The target is the 16S rRNA (guanine(966)-N(2))-methyltransferase RsmD from Actinomycetota.

Target sequence: MRVVAGELRGRKIEAPEGKTTRPTTDKAREATFNALGSLGVVVDAHVVDAFAGSGALGIEALSRGAAHCTFIERNREALVVLQRNIDTLGLKDRATVVRGDALSQLVSVRKADIVLADPPYEFAQWDELLASTTADFVVAESDRDMTEELAGDGAAQKPAITGWEVTRVKRYGRAYVSFLQRLA

Starting minibinder sequence: DPEERRRRRRRRRFILALFFFRSALAEGASEERIEQIRRSLEEMPRSEDDPELRREMIELLRRVQ

Computed backbone of the complex, before any changes:
């Protein structure tokens, strides 16, 4: 895959070998960052790529003017590819790579402005993710509309998530990309 | 500078709220929903203590109305 726009436009991003690549991922990434780019909200931001994989989301943010990106990834093979991409693209001065679980590591990122979250489909702990960040804005990719996720299902183990509002939802194949904003 | 960082954060919040308003208009949200979003958006400059940022917020709001 390639960086879509910004100072690194057209540069290659390696993917981890044998990974599940969703056909709509590139289209979703392009559309998401075109929307964010027109707003200028990425420029000078501290971005967190919470489930970094190859780093495609965080690298795109850096290419479009983010001041810094913290990449969180727990998988060793993905971390090797991620680090290689950062090194090859000359991004070391604006990148922090953290090995670990997103939920436990997000609490340590004190000055996050934007969280990019594209977790594996089985991830369900959105309440913990939203509670763990200082960011006021989250871009969430999921197999469901995050409006449904915030509403919960009325059971004790899946209560409603409060303090956040879904401000945009777009569907790309089987994926939903939601913009979430922290309520005042 | 912590104060400058907090100011940038408030500005970013306002820009994203303005985007939400424009998106709701473009998607044809109900009049009730649009009005709810508009009221929330208009309150942000009223509660903003930094006069320069407040002025910028007011000007940006004027352009969307």
């Amino acid at each position: 895959m390639r960086v879509v726009a910004g100072e690194l436009r057209g540069r290659k991003i390696e993917a981890p070998e044998g990974k599940t690549t969703r056909p709509t991922t590139d289209k979703a990434r392009e559309a998401t960052f075109n929307a964010l780019g027109s707003l200028g909200v990425v420029v000078d931001a501290h971005v967190v790529d919470a489930f970094a994989g190859s780093g495609a989301l965080g690298i795109e943010a850096l290419s479009r003017g983010a001041a810094h990106c913290t990449f969180i990834e727990r998988n060793r093979e993905a971390l090797v590819v991620l680090q290689r991409n950062i090194d090859t693209l000359g991004l070391k001065d604006r990148a922090t790579v953290v090995r670990g679980d997103a939920l436990s590591q997000l609490v340590s990122v004190r000055k996050a402005d934007i969280v990019l979250a594209d977790p594996p489909y089985e991830f369900a702990q959105w309440d913990e993710l939203l509670a763990s960040t200082t960011a006021d804005f989250v871009v969430a990719e999921s197999d469901r509309d995050m409006t449904e996720e915030l509403a919960g299902d009325g059971a004790a183990q899946k209560p409603a998530i409060t303090g956040w509002e879904v401000t945009r939802v777009k569907r790309y194949g089987r994926a939903y990309v939601s913009f979430l904003q922290r309520l005042a | 500078d912590p104060e400058e960082r907090r100011r940038r954060r408030r500005r970013r919040r306002f820009i994203l709220a303005l985007f939400f308003f424009r998106s709701a208009l473009a998607e044809g949200a109900s009049e009730e929903r649009i009005e709810q979003i508009r009221r929330s958006l208009e309150e942000m400059p009223r509660s903003e203590d930094d006069p320069e940022l407040r002025r910028e917020m007011i000007e940006l709001l004027r352009r969307v109305q």

All structures and outcomes here are computational predictions, not measurements.

The first variant puts lysine in place of Arg8, serine in place of Arg12 and methionine in place of Leu16, all on the binder's first helix. Arg8 grazes target Asp44, Arg12 salt-bridges target Asp113 and hydrogen-bonds to the Val41 backbone, and Leu16 rests on target Val41 and Phe137. Predicted affinity falls sharply from that of the starting design. No reliable binding pose emerges, possibly because serine cannot reach the partners of Arg12.

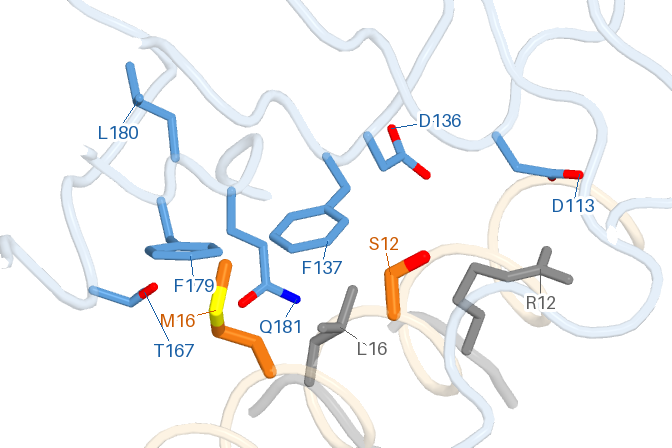
Methionine in place of Leu16 and serine in place of Arg12 near target Asp113 and Phe137, with old side chains gray, new ones orange and target residues blue. Each close-up shows one of several predicted models, with close polar atoms joined by dashes; the text counts only contacts that most of the models share.

Glutamate in place of Arg12 comes next, with leucine in place of Arg13 and proline in place of Glu27. Arg13 bonds with target Asp136 and the Arg182 backbone, while Glu27 brushes target Lys170. This is probably a much worse binder than the start. Its placement is uncertain; glutamate may repel target Asp113, and proline may disturb the helix.

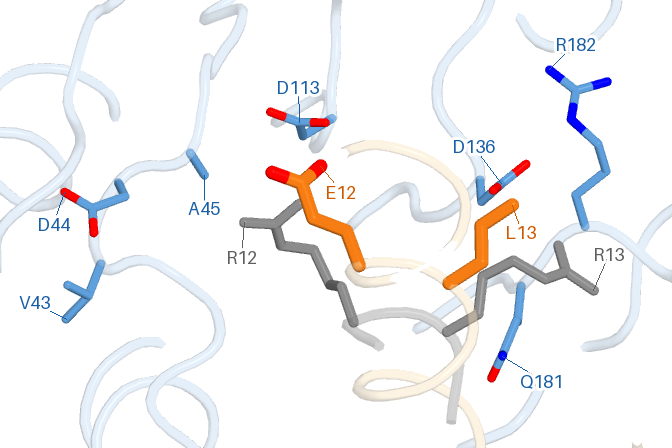
Glutamate in place of Arg12 and leucine in place of Arg13, overlaid on the earlier pose near target Asp113 and Asp136.

Another variant has phenylalanine in place of Leu16, methionine in place of Phe19 and valine in place of Phe20. On the target, Leu16 meets Val41 and Phe137, Phe19 meets Leu39, Arg168 and Phe179, and Phe20 meets Glu165 and Thr167. Relative to the start, the modelled interaction is stronger, making this the best design so far. Phe16 additionally reaches target Phe179 and Gln181, Met19 settles against target Ala35, Leu36 and Phe179, and Val20 keeps target Thr167. Together they may fit this largely nonpolar surface between helix and strands better.

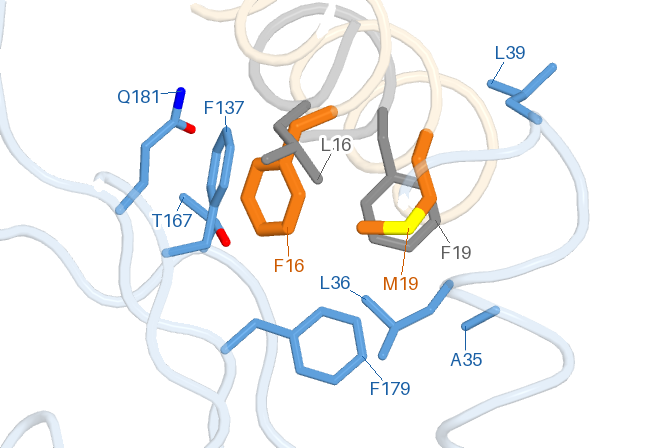
Phenylalanine in place of Leu16 and methionine in place of Phe19, with target Ala35, Leu36, Phe137 and Phe179.

On that background, asparagine goes in place of Arg12 and tryptophan in place of Phe16. Arg12 now bonds to target Asp113 and the backbone of Val41 and Val43, while Phe16 lies against target Phe137 and Phe179. As far as predicted binding goes, the pair is highly detrimental. There is no dependable pose; asparagine may be too short and lacks the charge, and tryptophan may be too bulky.

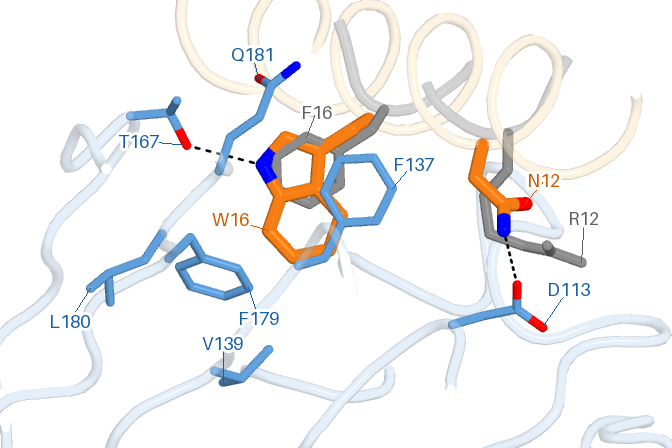
Tryptophan in place of Phe16 and asparagine in place of Arg12, near target Asp113, Phe137 and Phe179.

Aspartate in place of Arg13 is combined with valine in place of Ile15 and arginine in place of Val20. Arg13 pairs with target Asp136, Ile15 covers target Leu39 and Val41, and Val20 touches target Thr167. Against the best design so far, computed affinity decreases greatly. The binder cannot be placed with confidence, and repulsion between its Asp13 and target Asp136 is one plausible cause.

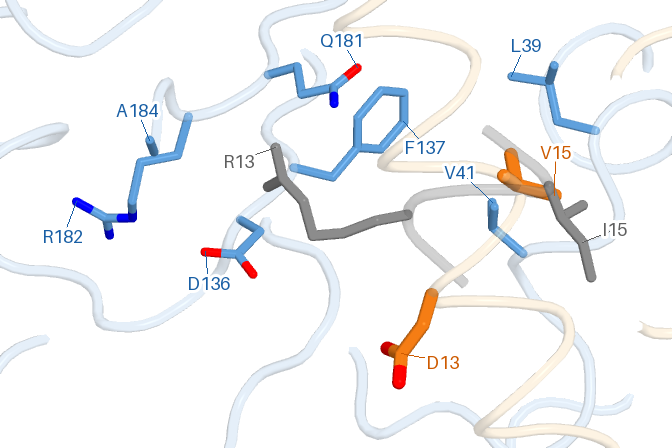
Aspartate in place of Arg13 and valine in place of Ile15, near target Leu39, Val41 and Asp136.

The next variant carries leucine in place of Arg8, aspartate in place of Arg12 and methionine in place of Phe16. Arg8 only skims target Asp44, whereas Arg12 holds target Asp113 and Phe16 sits against the target's aromatic rings. The prediction is a far worse binder, with no trustworthy pose. An acid facing target Asp113 is a likely contributor, though it is not tested alone.

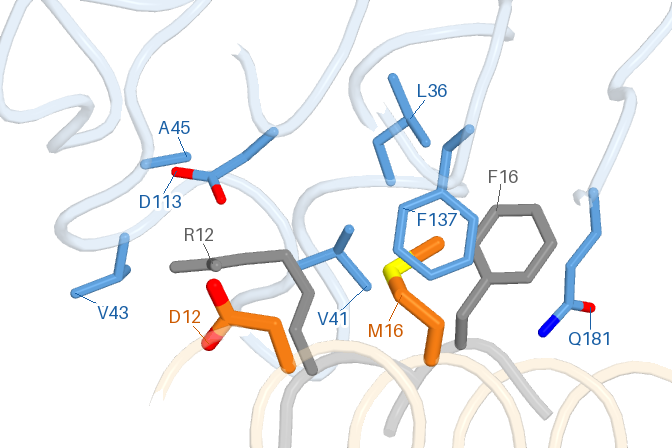
Aspartate in place of Arg12 and methionine in place of Phe16, overlaid on the earlier pose near target Val41, Asp113 and Phe137.

Aspartate in place of Ile15 and leucine in place of Arg22 both alter side chains that lean on target Leu39. Relative to the best design so far, they make the predicted interaction much weaker. The pose is unresolved, but holding a carboxylate against nonpolar target Leu39 and Val41 would presumably be costly, since it must give up its surrounding water.

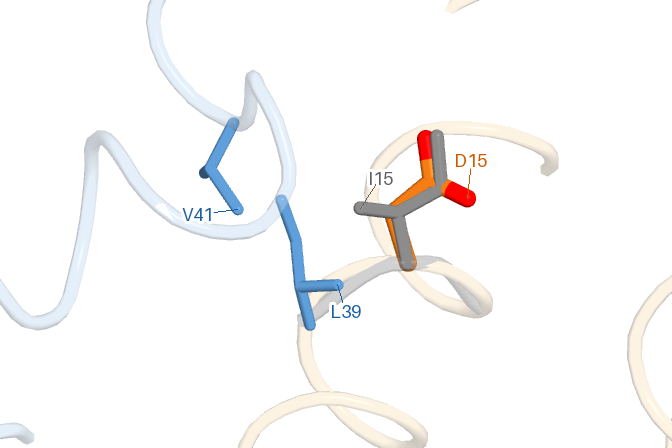
Aspartate in place of Ile15, beside target Leu39 and Val41.

Leucine in place of Arg9 is tried alone. This first-helix arginine forms a salt bridge with target Asp136 but also lies near the like charge of target Arg182. For modelled binding, the mutation is detrimental. Leu9 touches target Asp136 and Phe137, while binder Arg5 loses its bridge to target Asp113 and Phe16 leaves target Phe179. The charge pairing seems to be worth more than the added nonpolar contact.

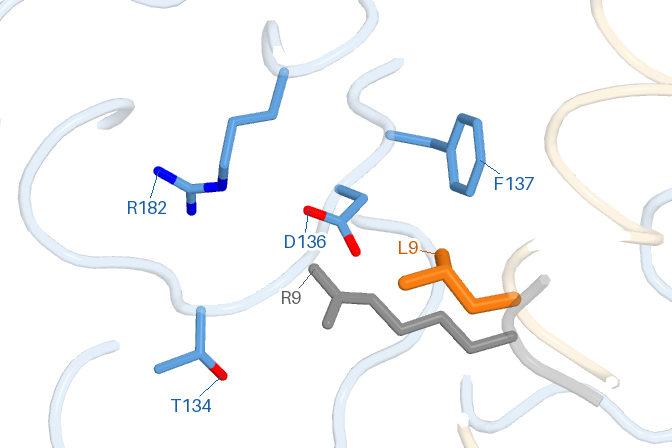
Leucine in place of Arg9, with target Asp136, Phe137 and Arg182.

Leucine in place of Ile15 is paired with alanine in place of Ser23. Ile15 rests on target Leu39 and Val41, and Ser23, further along the helix, scarcely reaches target Arg168. Predicted affinity increases greatly, and both mutations are carried forward. Ala23 now sits against target Arg168, while Leu15 only skims target Leu39, Gly40 and Val41. These contacts hardly explain so large a gain. Both new residues favor helix formation more than the old ones, which may help.

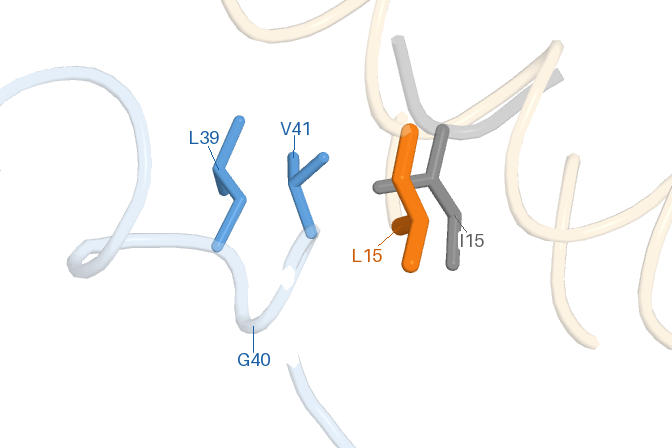
Leucine in place of Ile15, beside target Leu39, Gly40 and Val41.

Lysine then goes in place of Arg12, isoleucine in place of Val20 and threonine in place of Arg22. Besides its polar bonds, Arg12 nestles against target Ala45, Ile114 and Phe137. Val20 touches target Thr167, and Arg22 now hydrogen-bonds to target Ser38. This is probably a much worse binder. Lys12 keeps the backbone hydrogen bonds but loses the salt bridge and packing, Ile20 adds target Arg168, and Thr22 hardly reaches the target. Positive charge alone may not replace arginine's broad, flat end at position 12, although the other mutations could share the blame.

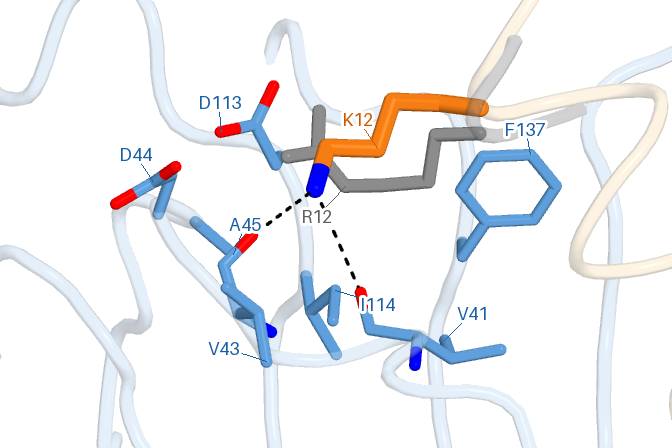
Lysine in place of Arg12, with target Val41, Val43, Asp113 and Phe137.

On the binder's second helix, tyrosine in place of Arg33 changes a residue in faint contact with target Thr167. Relative to the best design so far, the computed interaction is neither stronger nor weaker, and the mutation is not kept. Tyr33 hydrogen-bonds to the backbone of target Thr167, a contact that apparently adds little.

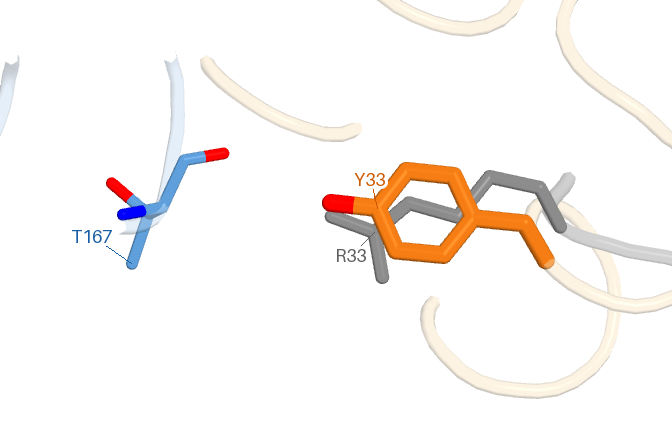
Tyrosine in place of Arg33, beside target Thr167.

Asparagine in place of Ala17 alters a first-helix position with no consistent target contact. As far as predicted binding goes, it is beneficial, and it joins the best design so far. Asn17 hydrogen-bonds to target Gln181, and binder Arg13 gains a hydrogen bond to the same residue. The gain belongs to this single mutation, probably because an amide, able to both donate and accept hydrogen bonds, suits the glutamine opposite.

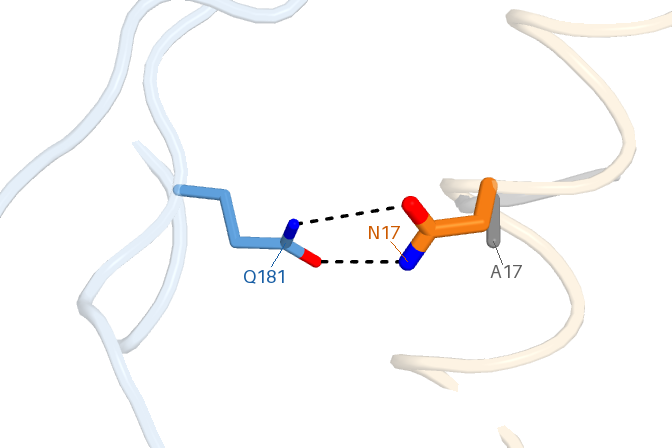
Asparagine in place of Ala17, beside target Gln181.

Tyrosine in place of Arg33 returns, with alanine in place of Glu52 and phenylalanine in place of Leu61. Arg33 by now bonds to the backbone of target Thr167; the others, on the third helix, have no lasting target contact. Expected affinity is about maintained, and the variant is set aside. Tyr33 makes the same backbone bond and the third-helix positions stay out of contact, which likely explains the tie.

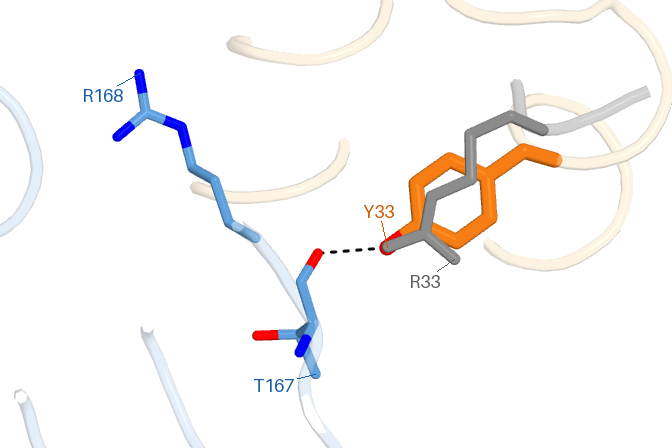
Tyrosine in place of Arg33, near target Thr167 and Arg168.

Valine in place of Arg9 accompanies methionine in place of Phe16 and tyrosine in place of Leu18. On the target, Arg9 pairs with Asp136, Phe16 contacts Phe137, Thr167, Phe179 and Gln181, and Leu18 touches Leu39. The result is predicted to be a worse binder. Val9 cannot form the salt bridge, Met16 keeps target Phe137 but shifts toward Leu36, Val41 and Ile114, and Tyr18 stays on target Leu39. Hydrogen bonds from Arg13 to target Gln181 and from Arg22 to target Ser38 also disappear. Losing Arg9 probably contributes, given the earlier leucine result.

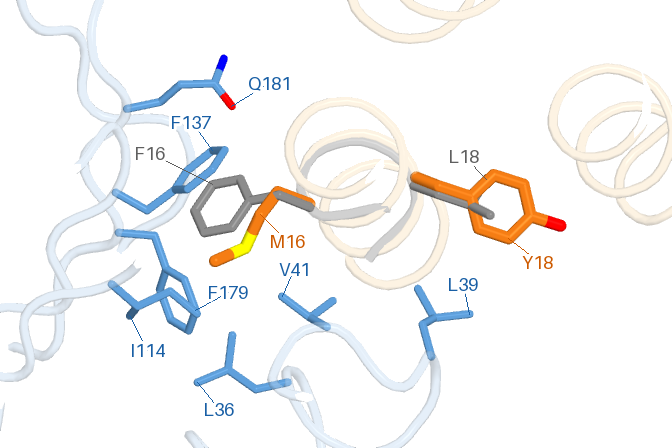
Methionine in place of Phe16 and tyrosine in place of Leu18, with target Leu36, Leu39, Phe137 and Phe179.

Glutamine in place of Leu18 is tried with leucine in place of Arg22 and aspartate in place of Glu27. Leu18 and Arg22 lie against target Leu39, Arg22 also bonds to target Ser38, and Glu27 now salt-bridges target Arg168 and Lys170. Relative to the best design so far, the modelled interaction is weaker. Gln18 and Leu22 still touch target Leu39, and Asp27 preserves the bridges. The cost may lie in the missing bond to target Ser38, or in setting a polar amide against that leucine.

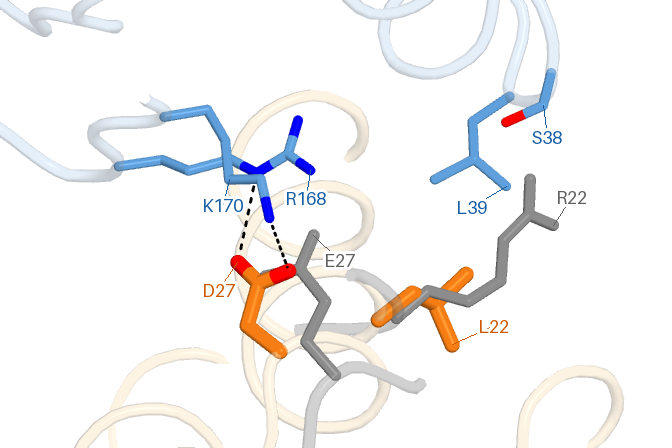
Aspartate in place of Glu27 and leucine in place of Arg22, with target Ser38, Leu39, Arg168 and Lys170.

Methionine in place of Arg8 and phenylalanine in place of Ile37, on the first and second helices, replace residues with no persistent target contact. For predicted binding, the pair is neutral, and it is not adopted. Met8 stays clear of the target and Phe37 just grazes target Thr167. Packing shifts around binder Phe16, Val20 and Ala23, with gains and losses that may cancel.

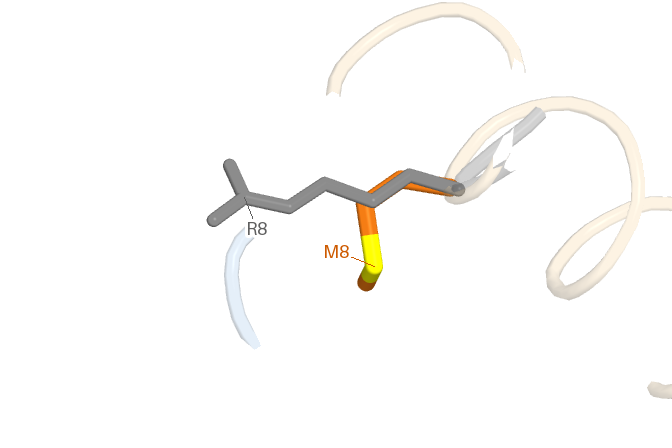
Methionine in place of Arg8, with no target residue close enough to draw.

The best design overall carries Leu15, Phe16, Asn17, Met19, Val20 and Ala23 as its mutations. It is predicted to bind far better than the start, with a confidently modelled interface.

Final sequence: DPEERRRRRRRRRFLFNLMVFRAALAEGASEERIEQIRRSLEEMPRSEDDPELRREMIELLRRVQ

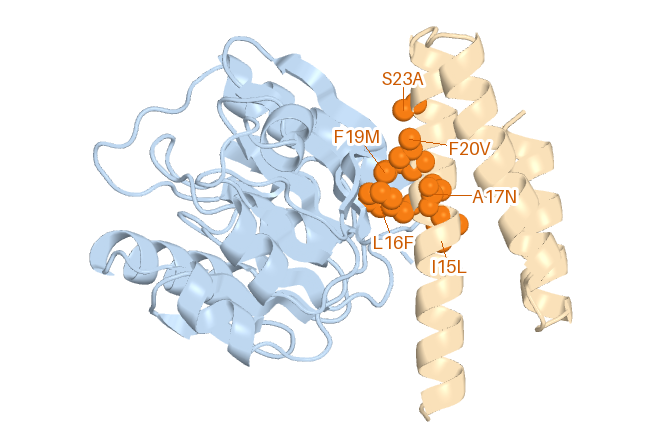
The whole final complex, with the target pale blue, the binder pale orange and side chains that differ from the start as orange spheres.

The predictions favor a binder whose first helix presents arginines to the target's acidic residues. Arg12 engages target Asp113 and the backbone of Val41 and Val43, while Arg9 and Arg13 pair with target Asp136. Only Arg9 is tested in isolation, but every variant that replaces Arg12, even with lysine, or replaces Arg13 fares far worse.

Along the middle of the helix, they favor well-fitted nonpolar side chains: Phe16 against target Phe137 and Phe179, Met19 against target Ala35 and Leu36, and Val20 at target Thr167, along with Leu15 and a small Ala23. These are supported as groups, not individually. Polar partners complete the interface, with Asn17 at target Gln181, Arg22 at target Ser38 and an acid at position 27 facing target Arg168 and Lys170.

The computed results argue against acids at binder positions 12, 13 and 15, and against giving up Arg22 or Phe16, though all of that evidence comes from combined mutations. The changes tried on the second and third helices offer no clear predicted gain.